The binder covers a mostly helical surface of a tRNA-specific adenosine deaminase from Ignavibacteriota. Two target helices, one near each end of the chain, form a nonpolar patch bordered by charged and polar side chains. The binder is a 78-residue minibinder that meets this surface with its second and third helices.

Target sequence: MNFHQQMMAIALEEAAIAVSKGEVPIGAVITIGDEIIARAHNLTETNKSPLAHAELLAIEKAASVLNEIRLAGCTLYVTLEPCLMCTGGIVLARIEQVFFGCRDPKAGACRTLYEAADDNRLNHQSIVREGIMEEECSAILQNFFQDLRKKKKSK

Starting binder sequence: GQEEEEEEMERDLKELEKMEKNFNPTERETWQRILEMVRNRRESGGSSESTLQAIILLLKIFLKFVKERREREAQQQQ

Backbone model:
Amino acid sequence: MNFHQQMMAIALEEAAIAVSKGEVPIGAVITIGDEIIARAHNLTETNKSPLAHAELLAIEKAASVLNEIRLAGCTLYVTLEPCLMCTGGIVLARIEQVFFGCRDPKAGACRTLYEAADDNRLNHQSIVREGIMEEECSAILQNFFQDLRKKKKSK
Amino acid sequence: GQEEEEEEMERDLKELEKMEKNFNPTERETWQRILEMVRNRRESGGSSESTLQAIILLLKIFLKFVKERREREAQQQQ
């Protein structure tokens, strides 16, 4: 397995931790070179915050580790395609590369609804790669929402 | 059902236990995180099916990665 798959597998570890907390299973990892400098998962329910997405939490941790607002040379791996909010955070943080596992048909802003991470009109463009461990990233979400629907009502 | 998934988890755990002595440091960290998730689920009564499914997914990914690493190293032996 190549380095990018290894990093996405770690993001999936974070997503699994989110499942155990009743959170939507989205995980994120930020690297500089071969070094992991942040990992996070969705905490919107836990923190009662619509902003507590895996990507933004990882960006905040990475900024703290580097003591920088610009994450130059960093790569973000996230299990689900970033929404518009998180894509904005990625660009503002000057992240060099974004890898995501599976598309978000309802909110994806990197390739699905928008192409906001690499729009030439912006002050920064991130390199976007998709489909890393796509089946696994999709499966953890599908399993979570299927189980959530079962708990809401016996069929 | 959940019983079949529990058996699947146990089979994968046993297979990885046989490989444990040869894990590299990164693999040991992943292994310990998985074992902690398994323990925490069992201590909570083992009721969350989505947590069980997430653990199984991680076990399958981890098993695949460990087997592929060992295959690469076997091909590179002098």

Every structure and binding outcome here is a computed prediction, with no experimental measurement behind it. Each mutant is made from the incumbent, the best design so far, and compared with it. Mutations always refer to the binder.

## Mutant 1

Problem: Rate M37L as positive, negative or null for predicted affinity.

Solution: Positive, most likely. In the binder's second helix, Met37 rests against target Ala16. Leu37 keeps that contact and adds target Ile17, so the branched side chain probably fits this nonpolar spot more fully. M37L is carried forward.

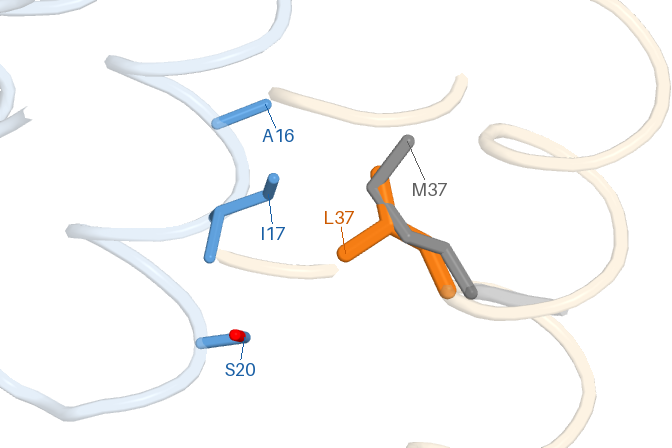
M37L beside target Ala16, Ile17 and Ser20, with the old side chain gray, the new one orange and target residues blue. Throughout, dashed lines are the polar contacts of just the one model drawn; the text follows the consensus of the predictions, so the two can differ.

## Mutant 2

Problem: Is the A54L, E68Q mutant predicted to strengthen or weaken binding?

Solution: It is predicted to weaken it greatly. In the binder's third helix, Ala54 nestles among target Ala16, Val19 and Ile140, while Glu68 only grazes target Met1. The mutant cannot be placed reliably on the target. Leucine may be too bulky for alanine's niche, although the pair does not separate that effect from E68Q. The incumbent stays.

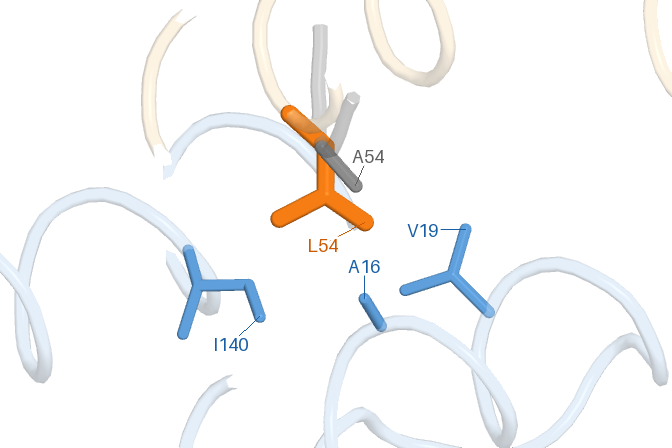
A54L with target Ala16, Val19 and Ile140.

## Mutant 3

Problem: Would L57E leave the binder holding the target any differently from the incumbent?

Solution: Yes, far more weakly, by prediction. Leu57, in the binder's third helix, lies against target Glu136 and Ile140. With glutamate there, no dependable complex emerges. The likely cause is that a negative charge replaces nonpolar contact right beside an acidic target residue. The mutation is dropped.

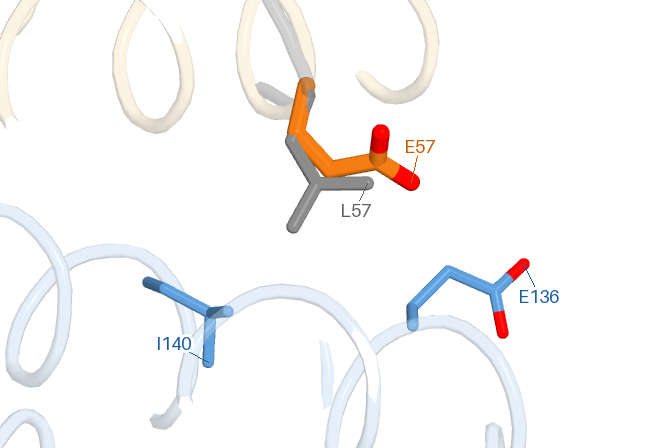
L57E with target Glu136 and Ile140.

## Mutant 4

Problem: Relative to the incumbent, is T51A expected to bind more tightly or more loosely?

Solution: More tightly, in the model. Thr51, early in the binder's third helix, leans on target Ser20, whereas Ala51 just brushes target Val19. Binder Ser50 gains a backbone hydrogen bond to target Asp147, while binder Ala54 and Leu57 lose contact with target Val19 and Ile140, respectively. The smaller, helix-favoring alanine may let this end of the helix settle differently. T51A is carried forward.

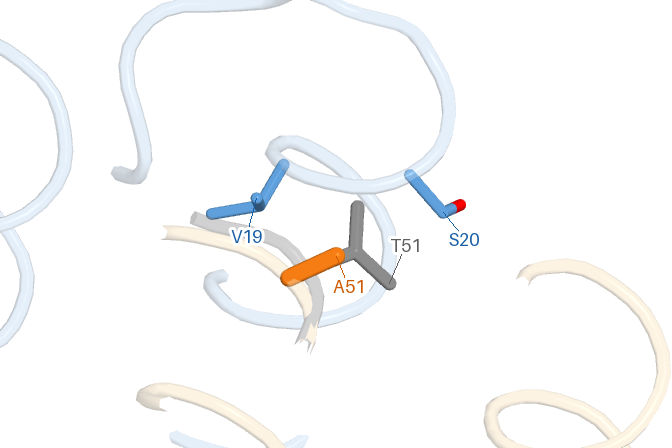
T51A with target Val19 and Ser20.

## Mutant 5

Problem: True or false: Q75A strengthens predicted binding.

Solution: False; predicted binding is essentially unchanged. Position 75 lies near the far end of the binder's third helix, where neither glutamine nor alanine keeps in touch with the target. The incumbent retains Gln75.

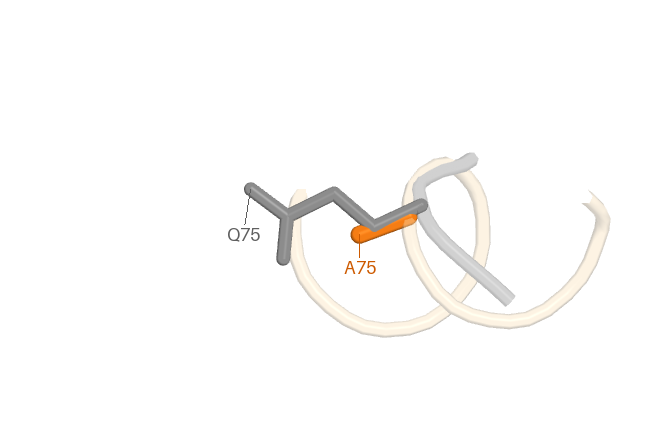
Q75A, with no target residue near enough to be drawn.

## Mutant 6

Problem: How would you characterise the impact of T30R with L57D on the bound state?

Solution: The modelled bound state is strongly destabilised. Thr30, in the binder's second helix, touches and hydrogen-bonds to target Glu13, and Arg30 forms a salt bridge with it instead. Asp57 gives up leucine's contact with target Glu136 and only skims target Ala139. Binder Leu58 also loses target Ala16. Given L57E, the acid at 57 is the likelier culprit, but arginine's own effect is unknown. Neither mutation is kept.

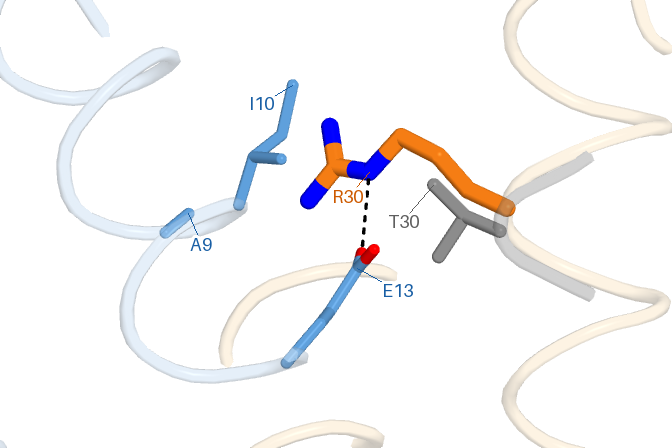
T30R with target Ala9, Ile10 and Glu13.

## Mutant 7

Problem: Rate L37F with I61V as positive, negative or null for predicted affinity.

Solution: Strongly negative, most likely. Phe37 keeps target Ala16 but loses Ile17. In the binder's third helix, Ile61 spans target Met133 and Glu136, while the shorter Val61 reaches only Met133. Binder Thr30 and Arg33 also lose close contact with target Glu13 and Arg39, respectively. An ill-fitting ring, a shortened side chain or both could be responsible. The incumbent stands.

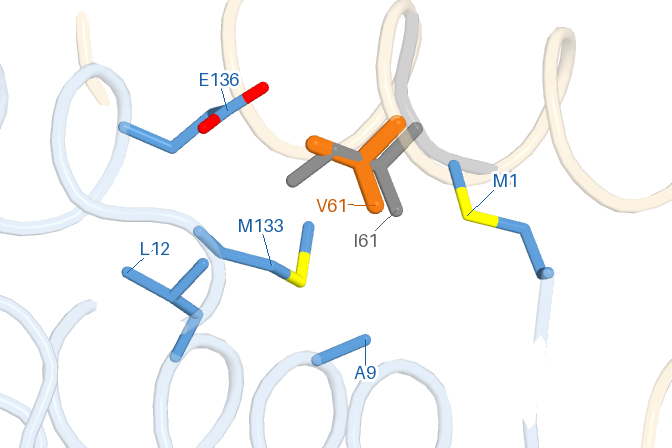
I61V with target Met1, Ala9, Leu12, Met133 and Glu136.

## Mutant 8

Problem: Is the S48W, L57H mutant predicted to strengthen or weaken binding?

Solution: It is predicted to weaken it sharply. Ser48, in the loop before the binder's third helix, lightly touches target Asp147 and Lys151, and Leu57 rests on target Glu136. The mutant's position on the target is uncertain. Tryptophan may crowd the loop, or histidine's polar ring may be a poor substitute for leucine. Both are discarded.

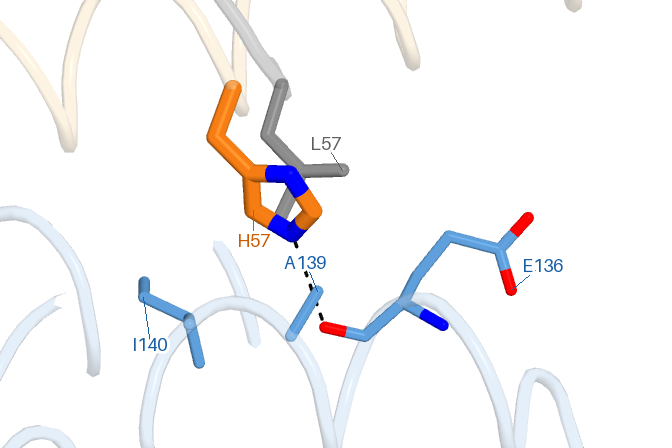
L57H with target Glu136, Ala139 and Ile140.

## Mutant 9

Problem: Would Q53L with L58D leave the binder holding the target any differently?

Solution: Yes, it is expected to hold far more weakly. From the binder's third helix, Gln53 meets target Asn143, and Leu58 sits against target Leu12, Glu13 and Ala16. The mutant yields no trustworthy bound structure. Burying aspartate beside Glu13 is plausibly costly, though Q53L may contribute too. The incumbent is unchanged.

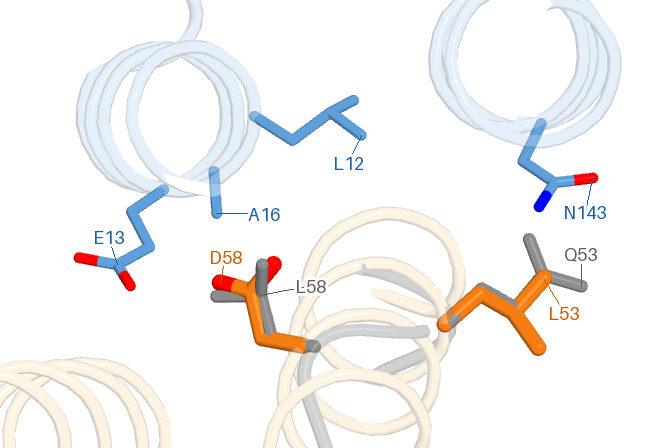
L58D and Q53L with target Leu12, Glu13, Ala16 and Asn143.

## Mutant 10

Problem: Relative to the incumbent, is the E49L, L57I mutant a tighter or a looser binder?

Solution: Tighter, as computed. At the start of the binder's third helix, Glu49 grazes target Asp147. Leu49 is similarly peripheral, brushing Asp147 and Lys150, but removes a negative charge near that aspartate. Where Leu57 meets only target Glu136, Ile57 also engages Ala139 and Ile140. Reduced repulsion and broader nonpolar contact could each help, and both mutations are carried forward.

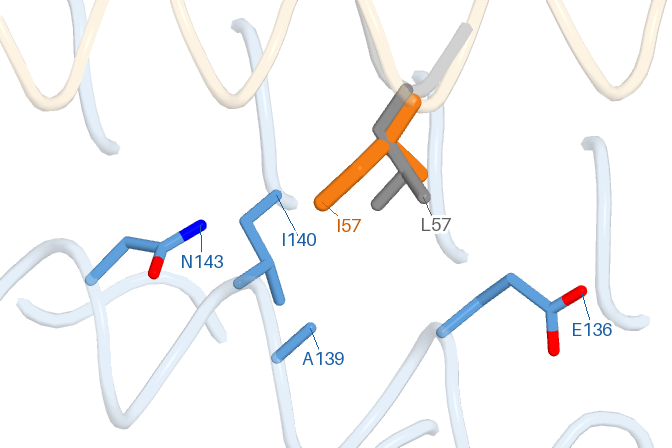
L57I with target Glu136, Ala139, Ile140 and Asn143.

## Mutant 11

Problem: True or false: S50Q with L58F strengthens predicted binding.

Solution: False; predicted binding becomes much weaker. Binder Ser50 sits against target Asp147, hydrogen-bonding to it through both backbone and side chain, while binder Leu58 fits against target Leu12, Glu13 and Ala16. The model finds no convincing arrangement for the mutant. Both replacements are larger, and either might push the helix away. Neither is adopted.

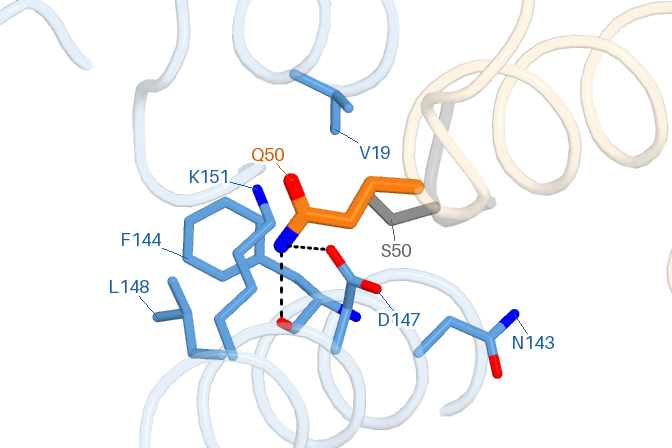
S50Q with target Val19, Asn143, Phe144, Asp147, Leu148 and Lys151.

## Mutant 12

Problem: How would you characterise the impact of A54V on the bound state?

Solution: The predicted bound state is severely destabilised. Binder Ala54 lies between target Ala16 and Ile140, and valine alone is enough to leave the complex poorly defined. Together with the earlier mutant containing A54L, this suggests that the helices approach too closely here for a larger side chain. Ala54 stays.

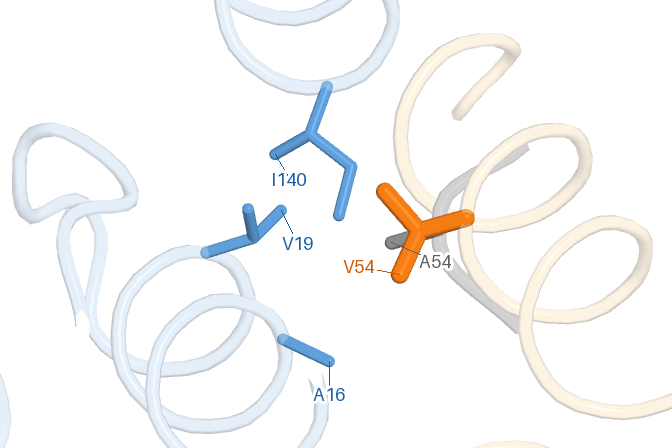
A54V with target Ala16, Val19 and Ile140.

## Mutant 13

Problem: Rate S50L as positive, negative or null for predicted affinity.

Solution: Negative, most likely. Binder Leu50 touches more of the target than serine does, reaching Val19, Asn143 and Phe144 as well as Asp147, but the hydrogen bonds to Asp147 disappear. The added contact apparently fails to repay the loss of a small, well-placed polar partner for that carboxylate. Ser50 is retained.

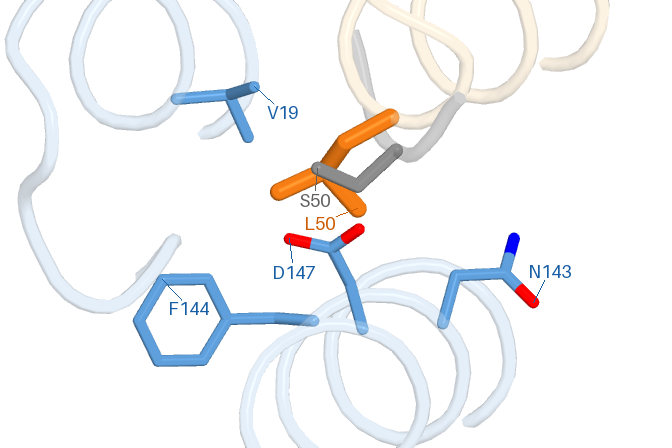
S50L with target Val19, Asn143, Phe144 and Asp147.

## Mutant 14

Problem: Is the T30S, F65M mutant predicted to strengthen or weaken binding?

Solution: It is predicted to strengthen it. Binder Ser30 preserves the hydrogen bond to target Glu13 without threonine's additional close contact. In the binder's third helix, Met65 lies against target Met1 and Gln6, just as Phe65 does. The contacts do not explain the gain, and neither mutation can be credited alone. Both are carried forward.

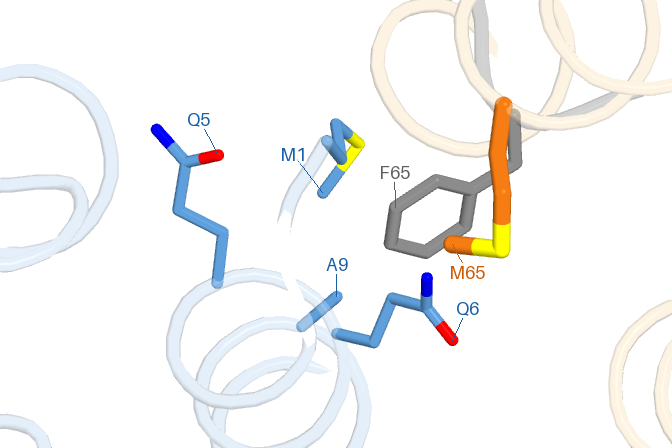
F65M with target Met1, Gln5, Gln6 and Ala9.

## Mutant 15

Problem: Would L37N leave the binder holding the target any differently from the incumbent?

Solution: Yes, more weakly, according to the prediction. Binder Leu37 presses against target Ala16 and Ile17, whereas Asn37 makes only glancing contact with them and with Ser20. Asparagine is similar in shape to leucine, so its polar amide is probably what suits this patch poorly. Leu37 stays.

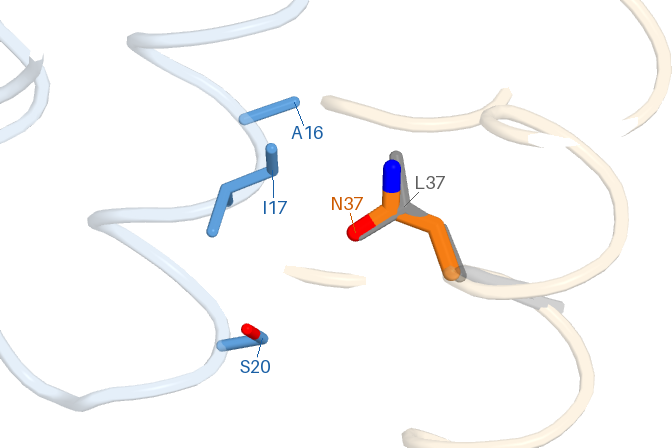
L37N with target Ala16, Ile17 and Ser20.

## Mutant 16

Problem: Relative to the incumbent, is the L49F, L58A mutant a tighter or a looser binder?

Solution: Looser, in the model. Binder Phe49 skims target Asp147 and Lys150, as leucine does. Binder Ala58 loses target Leu12 and Ala16 and scarcely reaches Glu13. Elsewhere, binder Arg33 loses its salt bridge to target Glu13, binder Glu29 gains one to target Arg39, and binder Ala54 and Ile61 pick up target Val19 and Ala9, respectively. These shifts seem not to compensate for the space vacated at 58, although L49F is not tested alone. The incumbent remains.

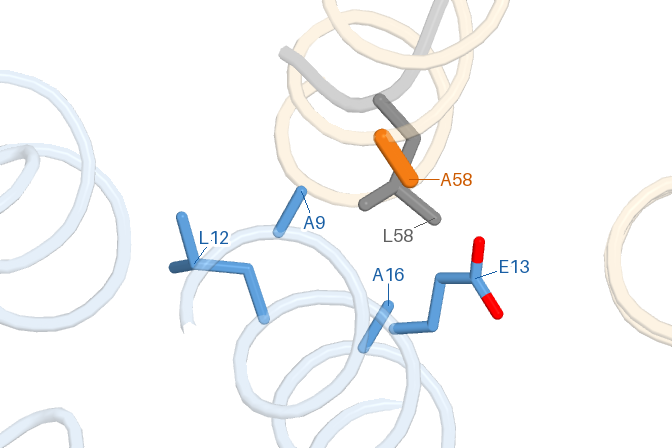
L58A with target Ala9, Leu12, Glu13 and Ala16.

## Mutant 17

Problem: True or false: Q53T with I57K strengthens predicted binding.

Solution: False; predicted binding is far weaker. Binder Gln53 lies against target Asn143, and binder Ile57 covers target Glu136, Ala139 and Ile140. The mutant has no reliably placed complex. Lysine could in principle pair with Glu136, but it probably serves the nonpolar neighbors badly, and the shorter threonine may also cost contact. Neither mutation is kept.

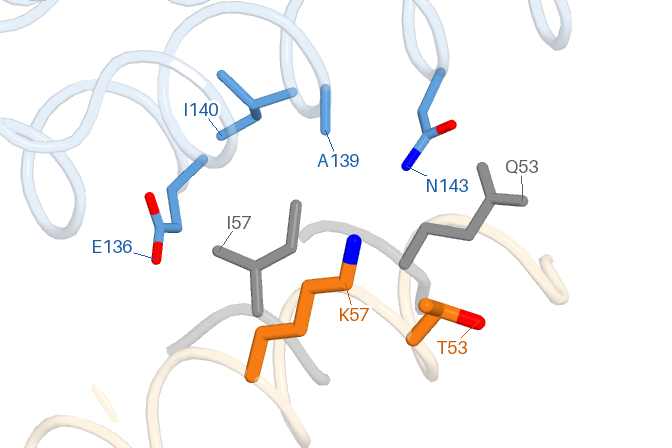
I57K and Q53T with target Glu136, Ala139, Ile140 and Asn143.

## What the target wants

The best design is mutant 14, which carries T30S, M37L, E49L, T51A, L57I and F65M. It is predicted to bind far better than the starting design, with a confidently modelled interface.

Final binder sequence: GQEEEEEEMERDLKELEKMEKNFNPTERESWQRILELVRNRRESGGSSLSALQAIIILLKIFLKMVKERREREAQQQQ

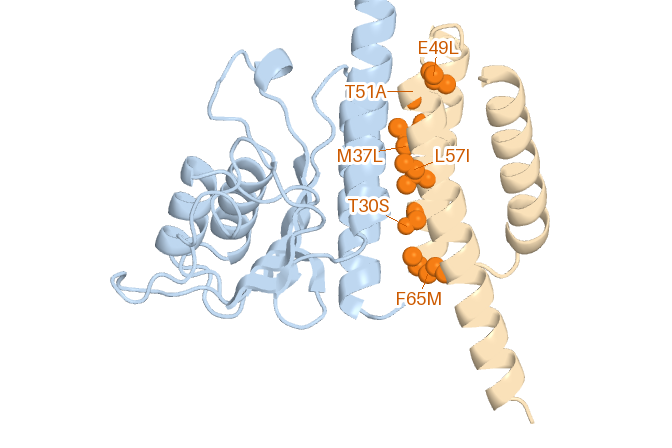
The whole final complex, with the target pale blue, the binder pale orange and the side chains that differ from the start as orange spheres.

The predictions favor a closely fitted aliphatic core. Binder Leu37 covers target Ala16 and Ile17, and binder Leu58 meets target Leu12, Glu13 and Ala16. Binder Ala54 fits between target Ala16 and Ile140, with binder Ile57 alongside on target Glu136, Ala139 and Ile140. Binder Ile61 and Met65 extend this face toward target Met133, Met1 and Gln6.

Around the core, the favored design supplies polar partners: binder Ser50 for target Asp147, binder Ser30 and Arg33 for target Glu13, binder Gln53 for target Asn143, and binder Glu68 for the backbone of target Met1. Alanine is favored over threonine at binder position 51. Leucine at 49 is less firmly supported, since it arrives together with L57I.

Single mutations in the binder argue against valine at 54, glutamate at 57, asparagine at 37 and leucine at 50. Paired mutations suggest, less directly, avoiding other charged or polar residues at 57, and residues at 58 that are charged, much smaller or bulkier than leucine. Across these predictions, matching size and polarity to each site matters more than simply adding contacts.